# Side-chain substitutions in a nanobody against a bacterial YceI-like protein

The starting design is a 119-residue nanobody (VHH) modelled against a bacterial lipid/polyisoprenoid-binding YceI-like domain-containing protein. It lies across the target's β-strands and neighbouring loops, using all three complementarity-determining regions (CDRs) and part of its framework. All structures and changes in binding described here are computed, and none has been checked by experiment.

Target sequence: MHIRHLTVAAVFAALALASCDKPAEPGPSATGGTEAPATPAPGFAHAMTSDMSGYYMPVGDVAVGKWRLNHLFVGQSTDFQSWEGGSRSATFAPVMLQFDDATSPMVETELGETRSVTARVLPTSYAVSDTAVAFSGQSAELGRVTFEGRLDPGALATAKRNLGGDGVVMTGRLRVGDQTVEGVRMTWWMGD

Starting design: EVQLLESGGGEVQPGGSLRLSCAASGFTFRLLFMSWYRQAPGKQREWVSHIDSEGKTAYAESVKGRFTISRDNAKNTLYLQMSSLRAEDTAVYYCARVELDDDSISVVWGQGTLVTVKP

Predicted structure:
């Protein structure tokens, strides 16, 4: 998406400033555009033709022990490109799971009472396509967390046209530690 | 563990055709999908096409109608038939295989094969 519009720009910028009295630095930036051939990002891949971004919300109560699944997040294609290119945050990834601790105290919010303790699980690996979402991550609170989902692109397209809704767009399996929840059903919501 | 080896790259004139192959060897786990990606000089790697475990295919808009992905299960080989090649198709082409083991996701890449479309 974005890289295609511009490639040459970086190189040209360096050249276009030709009348600098100082030498082009080394680095053209030199490296500016440099790119060592990007090594593949082992453990991470995306293969999507459409925008899958948003919040995938479980239908019913999906829990393992005290941890209740709140949502699965999928970012935009640029988030996937940045992550796979090595630009990785400690608090945000293009695929994440968030859980509530059902034993934590309730607190009041504008949306009513919610649990005060949450856990966000970042990926150690993922693969996302138009029809599949697979995730594995390690969490200090939950241990190993995995999710494998089968996404229905037509159902997702309908949910996006309706800006959300009750339609199930994904079904899958959640594992937390040694415990597994089969038959997880999820709807889609744009966020906010 | 599976290993992937691409072949079939080379130099071709605009409008020409090439067929890329990606042979898988070694022990495999349950397939989620196989894909082709490409990376042109100075650009980020971009997805080209995939084929899932049920044989369903998808293509990036820039290659639809010109490229065909297919798979031969008996030979454990993925193909990309490229036709009507253009200068902007010049890139290193990588295949990837995505597998699921119990609680692990494995994304395996080949070394890549260079396709050059010379004006």
């Amino acid at each position: 998406m974005h890289i295609r519009h511009l490639t040459v720009a970086a190189v040209f910028a360096a050249l276009a400033l030709a009348s600098c009295d100082k030498p082009a630095e080394p680095g053209p930036s030199a490296t500016g555009g440099t790119e060592a051939p990007a090594t593949p990002a082992p453990g991470f891949a995306h293969a999507m033709t459409s925008d899958m971004s948003g919040y995938y919300m479980p239908v019913g109560d999906v829990a393992v022990g005290k941890w209740r699944l709140n949502h699965l997040f999928v970012g935009q294609s640029t988030d996937f490109q940045s992550w796979e290119g090595g630009s990785r945050s400690a608090t945000f990834a293009p695929v994440m799971l968030q859980f509530d601790d059902a034993t934590s105290p309730m607190v009041e919010t504008e949306l009513g009472e919610t649990r005060s303790v949450t856990a966000r699980v970042l990926p150690t690996s993922y693969a996302v396509s138009d029809t599949a979402v697979a995730f594995s991550g390690q969490s200090a609170e939950l241990g190993r967390v995995t999710f494998e989902g089968r996404l229905d692109p037509g159902a997702l397209a309908t949910a996006k046209r309706n800006l959300g809704g009750d339609g199930v767009v994904m079904t899958g399996r959640l594992r937390v530690g040694d415990q597994t929840v089969e038959g997880v059903r999820m709807t889609w919501w744009m966020g906010d | 563990e599976v290993q992937l080896l691409e072949s079939g790259g080379g130099e071709v004139q605009p409008g020409g055709s090439l067929r890329l192959s990606c042979a898988a060897s070694g022990f495999t786990f349950r397939l989620l999908f196989m894909s082709w990606y490409r990376q042109a000089p100075g650009k980020q790697r971009e997805w080209v096409s995939h084929i899932d475990s049920e044989g369903k295919t998808a293509y990036a808009e820039s290659v639809k109608g010109r490229f065909t992905i297919s798979r031969d299960n008996a030979k454990n080989t993925l193909y990309l038939q490229m036709s009507s090649l253009r200068a902007e198709d010049t890139a290193v082409y990588y295949c990837a295989r995505v597998e699921l083991d119990d609680d692990s996701i494995s994304v395996v890449w080949g070394q890549g094969t260079l396709v050059t479309v010379k004006p």

Numbering is sequential along each chain and follows no antibody scheme. Binder F33, W47 and H50 gather around target A47, while binder Y37 hydrogen-bonds to the backbone of target H46. CDR3 lays V98, I105 and V107 against the strands. Binder R30 and E54 form salt bridges with target E148 and R150, respectively.

## CDR1 and CDR2 along the strands

The first trial makes the CDR1 substitution L32→V, and predicted binding is sharply reduced relative to the starting design, which remains the baseline (the best design so far). Leucine only grazes target A134 and E148, yet the valine variant cannot be placed reliably on the target. Such light contacts do not explain the loss; leucine's particular shape may help to organize CDR1.

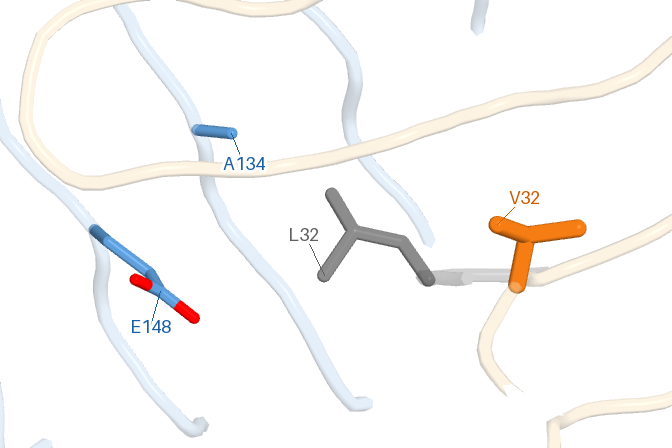
L32→V near target A134 and E148, overlaid on the earlier pose, with the old side chain gray, the new one orange and target residues blue. Throughout, dashed lines are the polar contacts of just the one model drawn; the discussion ignores those that don't recur across predictions.

At the next CDR1 position, F33→Q is strongly disfavored by the calculation. The phenyl ring rests on target A47, A127 and S129, whereas glutamine yields no dependable model of the complex. These small target side chains probably offer a shallow surface that a broad, rigid ring covers better than a flexible amide.

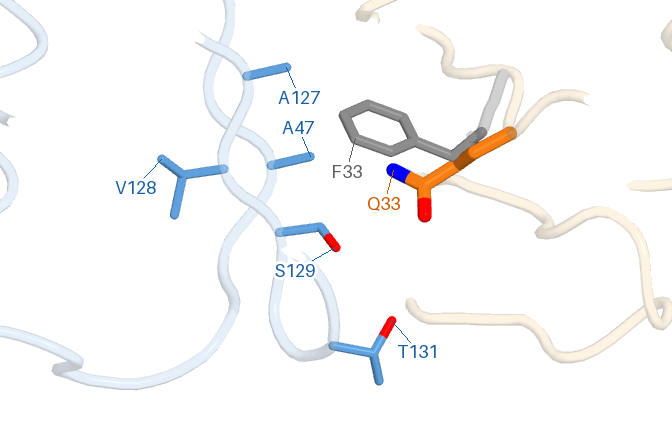
F33→Q on the earlier pose, with target A47, A127, V128, S129 and T131.

With D52→N in CDR2, the modelled interaction gets weaker. Aspartate makes only marginal contact with target T131, and the asparagine variant has no well-defined binding mode. The two side chains are almost the same size, which suggests that the carboxylate's charge or hydrogen-bonding pattern matters here.

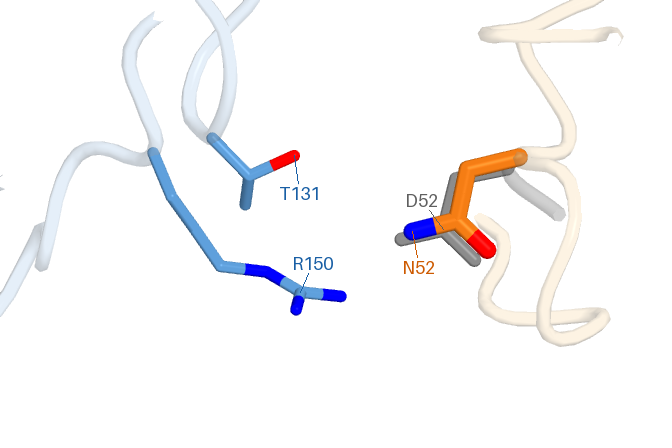
D52→N beside target T131 and R150.

The substitution S35→Y, at the end of CDR1, is predicted to destabilize the complex severely. Serine just reaches target A47; with tyrosine, the binder's placement becomes uncertain. Because three binder rings already surround that alanine, there may be no room for another.

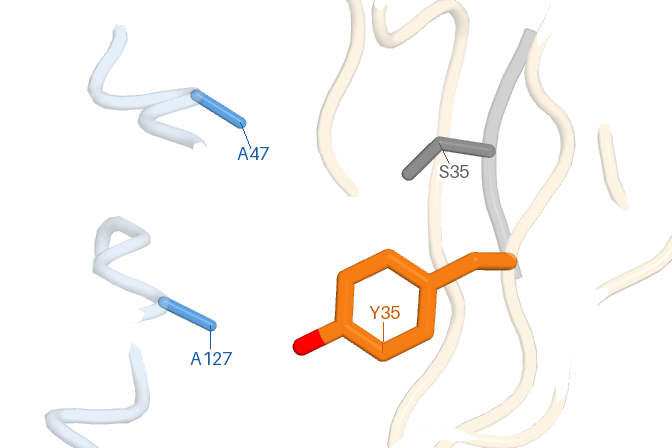
S35→Y with target A47 and A127.

## CDR3 and the surface around target A47

In CDR3, V107→D underperforms the baseline in silico by a wide margin. Valine lies against target G43, F44 and A45, and no convincing complex emerges with aspartate. A carboxylate on this uncharged patch would probably shed water without gaining a compensating partner.

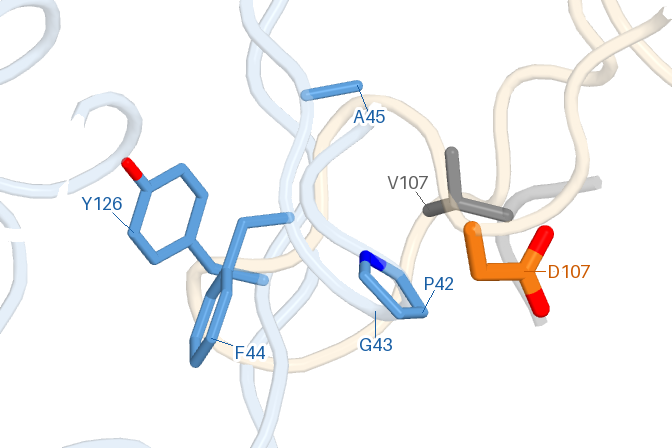
V107→D on the earlier pose, with target P42, G43, F44, A45 and Y126.

Back in CDR1, L32→W makes the modelled interaction much weaker. Leucine's slight contact with target A134 and E148 gives way to an unresolved arrangement of the two chains. Since both a smaller and a larger residue fare badly, the position appears to depend on shape more than on hydrophobic bulk.

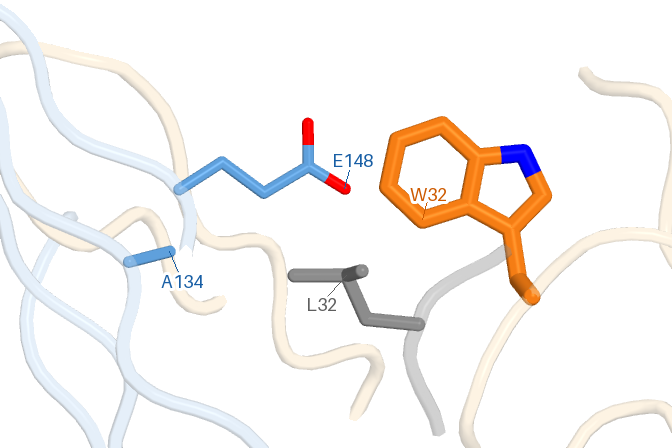
L32→W superposed on the earlier pose, next to target A134 and E148.

Predicted binding is greatly reduced by F33→V in CDR1. The ring spanning target A47, A127 and S129 is removed, and the variant has no trustworthy pose. Valine is nonpolar, unlike the glutamine tried earlier, so hydrophobicity alone seems insufficient without the reach and flat face of phenylalanine.

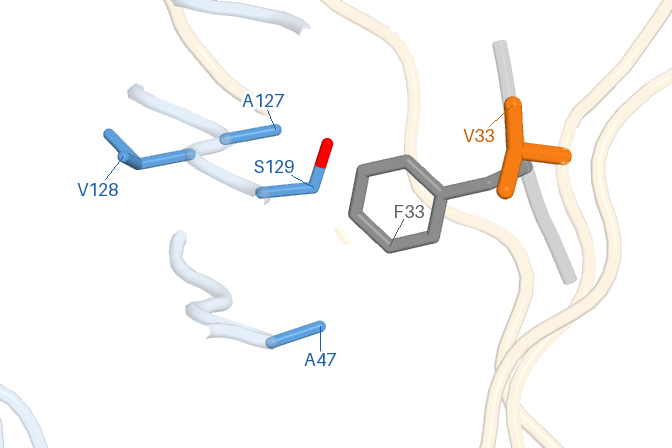
F33→V on the earlier pose, facing target A47, A127, V128 and S129.

The calculation also strongly disfavors H50→K in CDR2. Histidine sits against target A47, while lysine's contacts cannot be assigned with confidence. Although the acidic target D130 is nearby, a long, charged chain is presumably a poor replacement for a compact ring in this aromatic cluster.

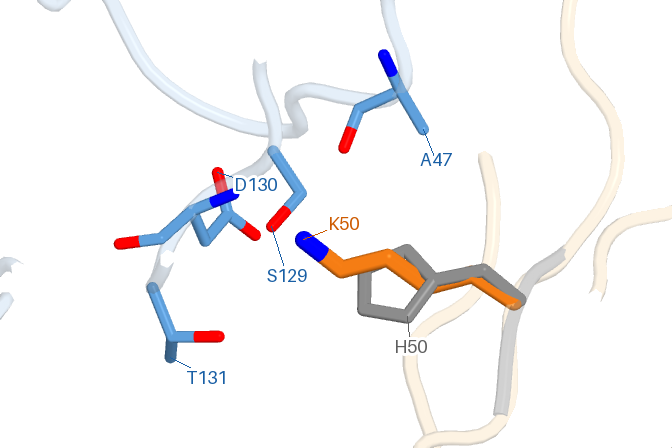
H50→K on the earlier pose, with target A47, S129, D130 and T131.

## The polar margins

Lengthening a CDR2 side chain by D52→E improves predicted binding, and this variant becomes the baseline. Where aspartate only brushes target T131, glutamate lies against it and hydrogen-bonds to both target S129 and T131 as the binder shifts position. The extra methylene probably brings the carboxylate within reach of the two hydroxyl groups. The carboxylate also comes close to the like charge of target D130, a cost that the new bonds apparently outweigh.

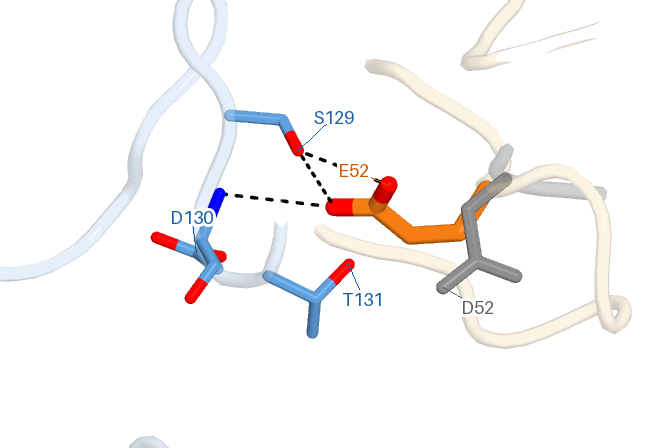
D52→E with target S129, D130 and T131, the old binder overlaid on the new pose.

Added to the E52 design, S104→D in CDR3 is predicted to stabilize the complex and is carried forward. Serine scarcely contacts target R144, whereas aspartate forms a salt bridge with it, and the pose adjusts again. Pairing a carboxylate with the positively charged guanidinium group is the likely source of the gain.

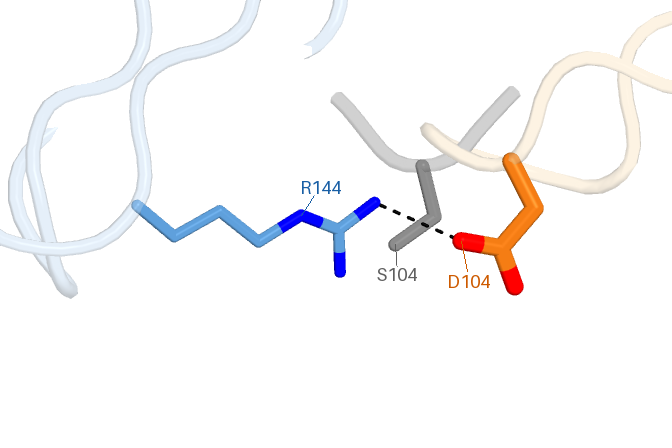
S104→D beside target R144.

## Packing against the strands

On the baseline carrying E52 and D104, the CDR1 substitution S35→W underperforms badly in silico. Serine's glancing contact with target A47 is exchanged for a complex that cannot be modelled reliably. This agrees with the tyrosine result and suggests that large rings do not fit here, although other small residues remain untested.

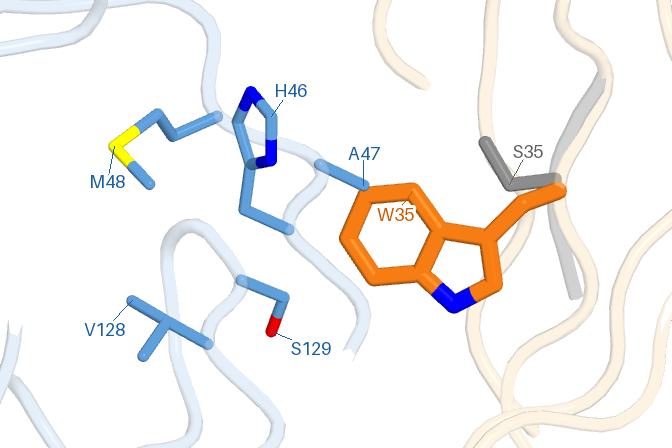
S35→W on the earlier pose, among target H46, A47, M48, V128 and S129.

The modelled interaction gets far weaker with V107→L in CDR3. Valine covers target G43, F44 and A45, but the leucine variant finds no clear placement despite remaining hydrophobic. Valine branches at the β-carbon, which suits an extended backbone and puts bulk close to the main chain. Both leucine and aspartate lack that branch, which may account for their shared outcome.

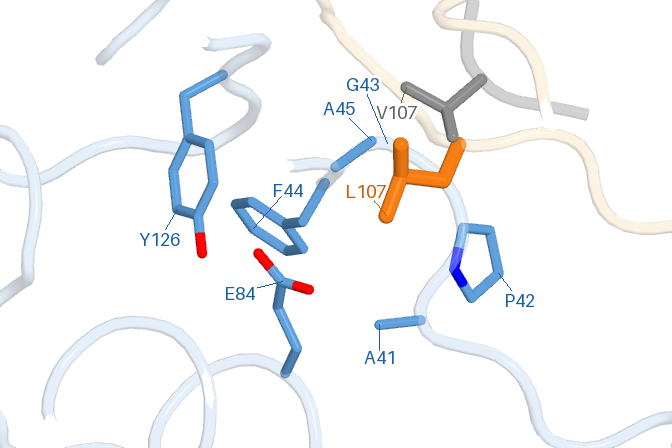
V107→L on the earlier pose, with target A41 through A45, E84 and Y126.

In CDR1, L32→F is predicted to destabilize the complex markedly. In this baseline leucine skims target A127, A132 and A134; with phenylalanine, the binding geometry is indeterminate. Valine, tryptophan and phenylalanine all fall well short of leucine, consistent with a specific steric requirement that the sparse target contacts do not reveal.

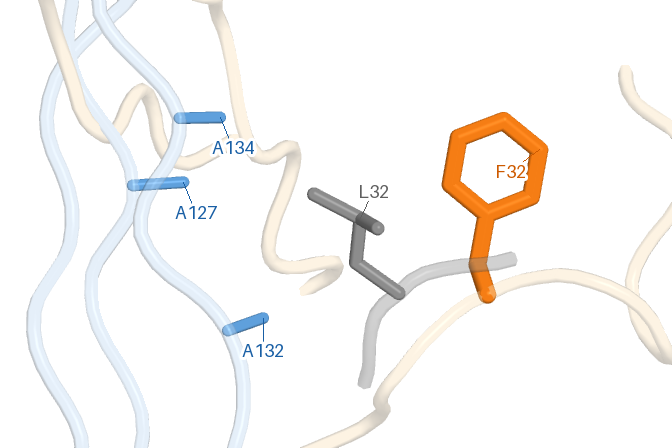
L32→F on the earlier pose, near target A127, A132 and A134.

## The contacts at target T131 and F44

The CDR2 substitution E52→N reduces predicted binding, so glutamate stays. In the baseline, glutamate hydrogen-bonds to target S129 and T131 and to the backbone of target D130 and T131. Asparagine, in a shifted pose, keeps only a faint contact with target T131. Removing the like charge beside target D130 evidently does not repay the lost bonds, and the series at this position suggests that both length and a carboxylate are useful.

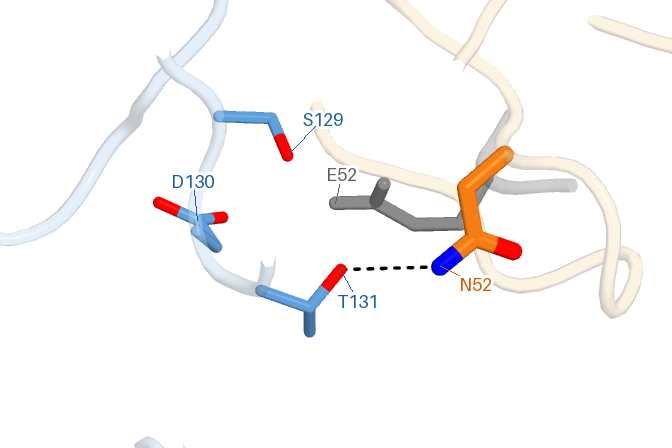
E52→N with target S129, D130 and T131.

In CDR3, V107→I is strongly favored by the calculation and joins the baseline. Isoleucine rests on the same target residues as valine, G43, F44 and A45, but the pose shifts and binder D102 gains a salt bridge with target R173. Isoleucine keeps the β-branch that leucine lacks while adding one carbon, so it may fill the patch more fully without losing valine's geometry. The local contacts alone do not explain so large a gain, and the new salt bridge may contribute.

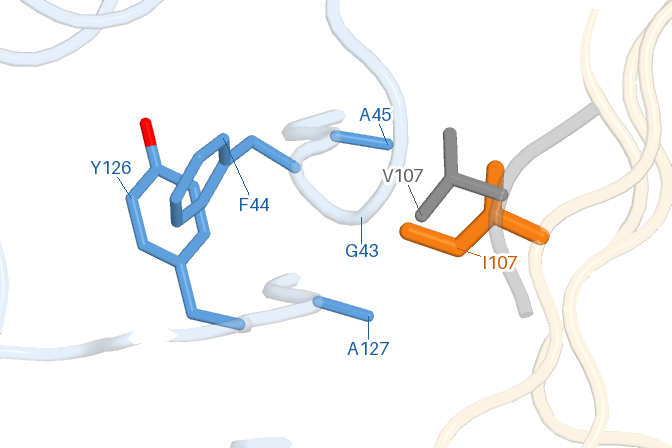
V107→I with target G43, F44, A45, Y126 and A127.

## The resulting interface

The best design combines D52→E, S104→D and V107→I. It far outperforms the starting design in silico, and its interface is predicted with confidence.

Final design: EVQLLESGGGEVQPGGSLRLSCAASGFTFRLLFMSWYRQAPGKQREWVSHIESEGKTAYAESVKGRFTISRDNAKNTLYLQMSSLRAEDTAVYYCARVELDDDDISIVWGQGTLVTVKP

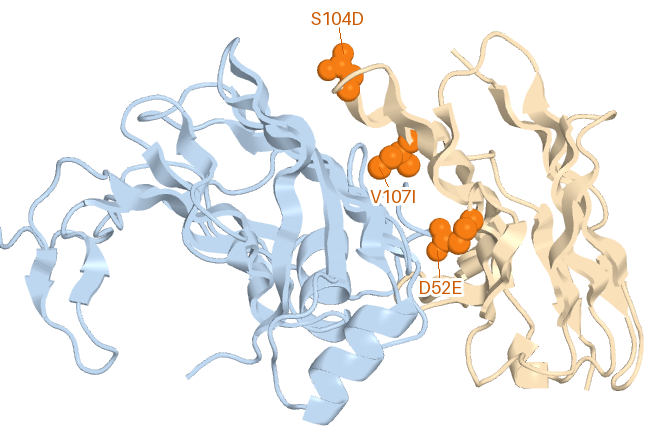
The whole final complex, with the target pale blue, the binder pale orange and the side chains that differ from the start as orange spheres.

The predictions favor a binder that covers the target's small, uncharged strand residues with closely fitted side chains. Around target A47, this means rings at binder F33 and H50, next to a small residue at position 35 and leucine at position 32. Over target G43 to A45, binder position 107 does best with a β-branched hydrophobic residue, isoleucine ahead of valine. Binder Y37, R45, W47, I105 and W109 also carry the modelled interface, although no trial tests them.

Around this core, the calculation favors carboxylates that reach a partner: glutamate at binder position 52 for the hydroxyl and backbone groups of target S129 to T131, and aspartate at position 104 for target R144. In the final model, binder E54, D102 and D103 extend this pattern to target R150, R173 and R175, while binder R30 pairs with target E148. The predictions argue against bulky rings at binder positions 32 and 35, shortening L32 to valine, removing the ring at 33 or 50, asparagine at 52, and either aspartate or leucine at 107.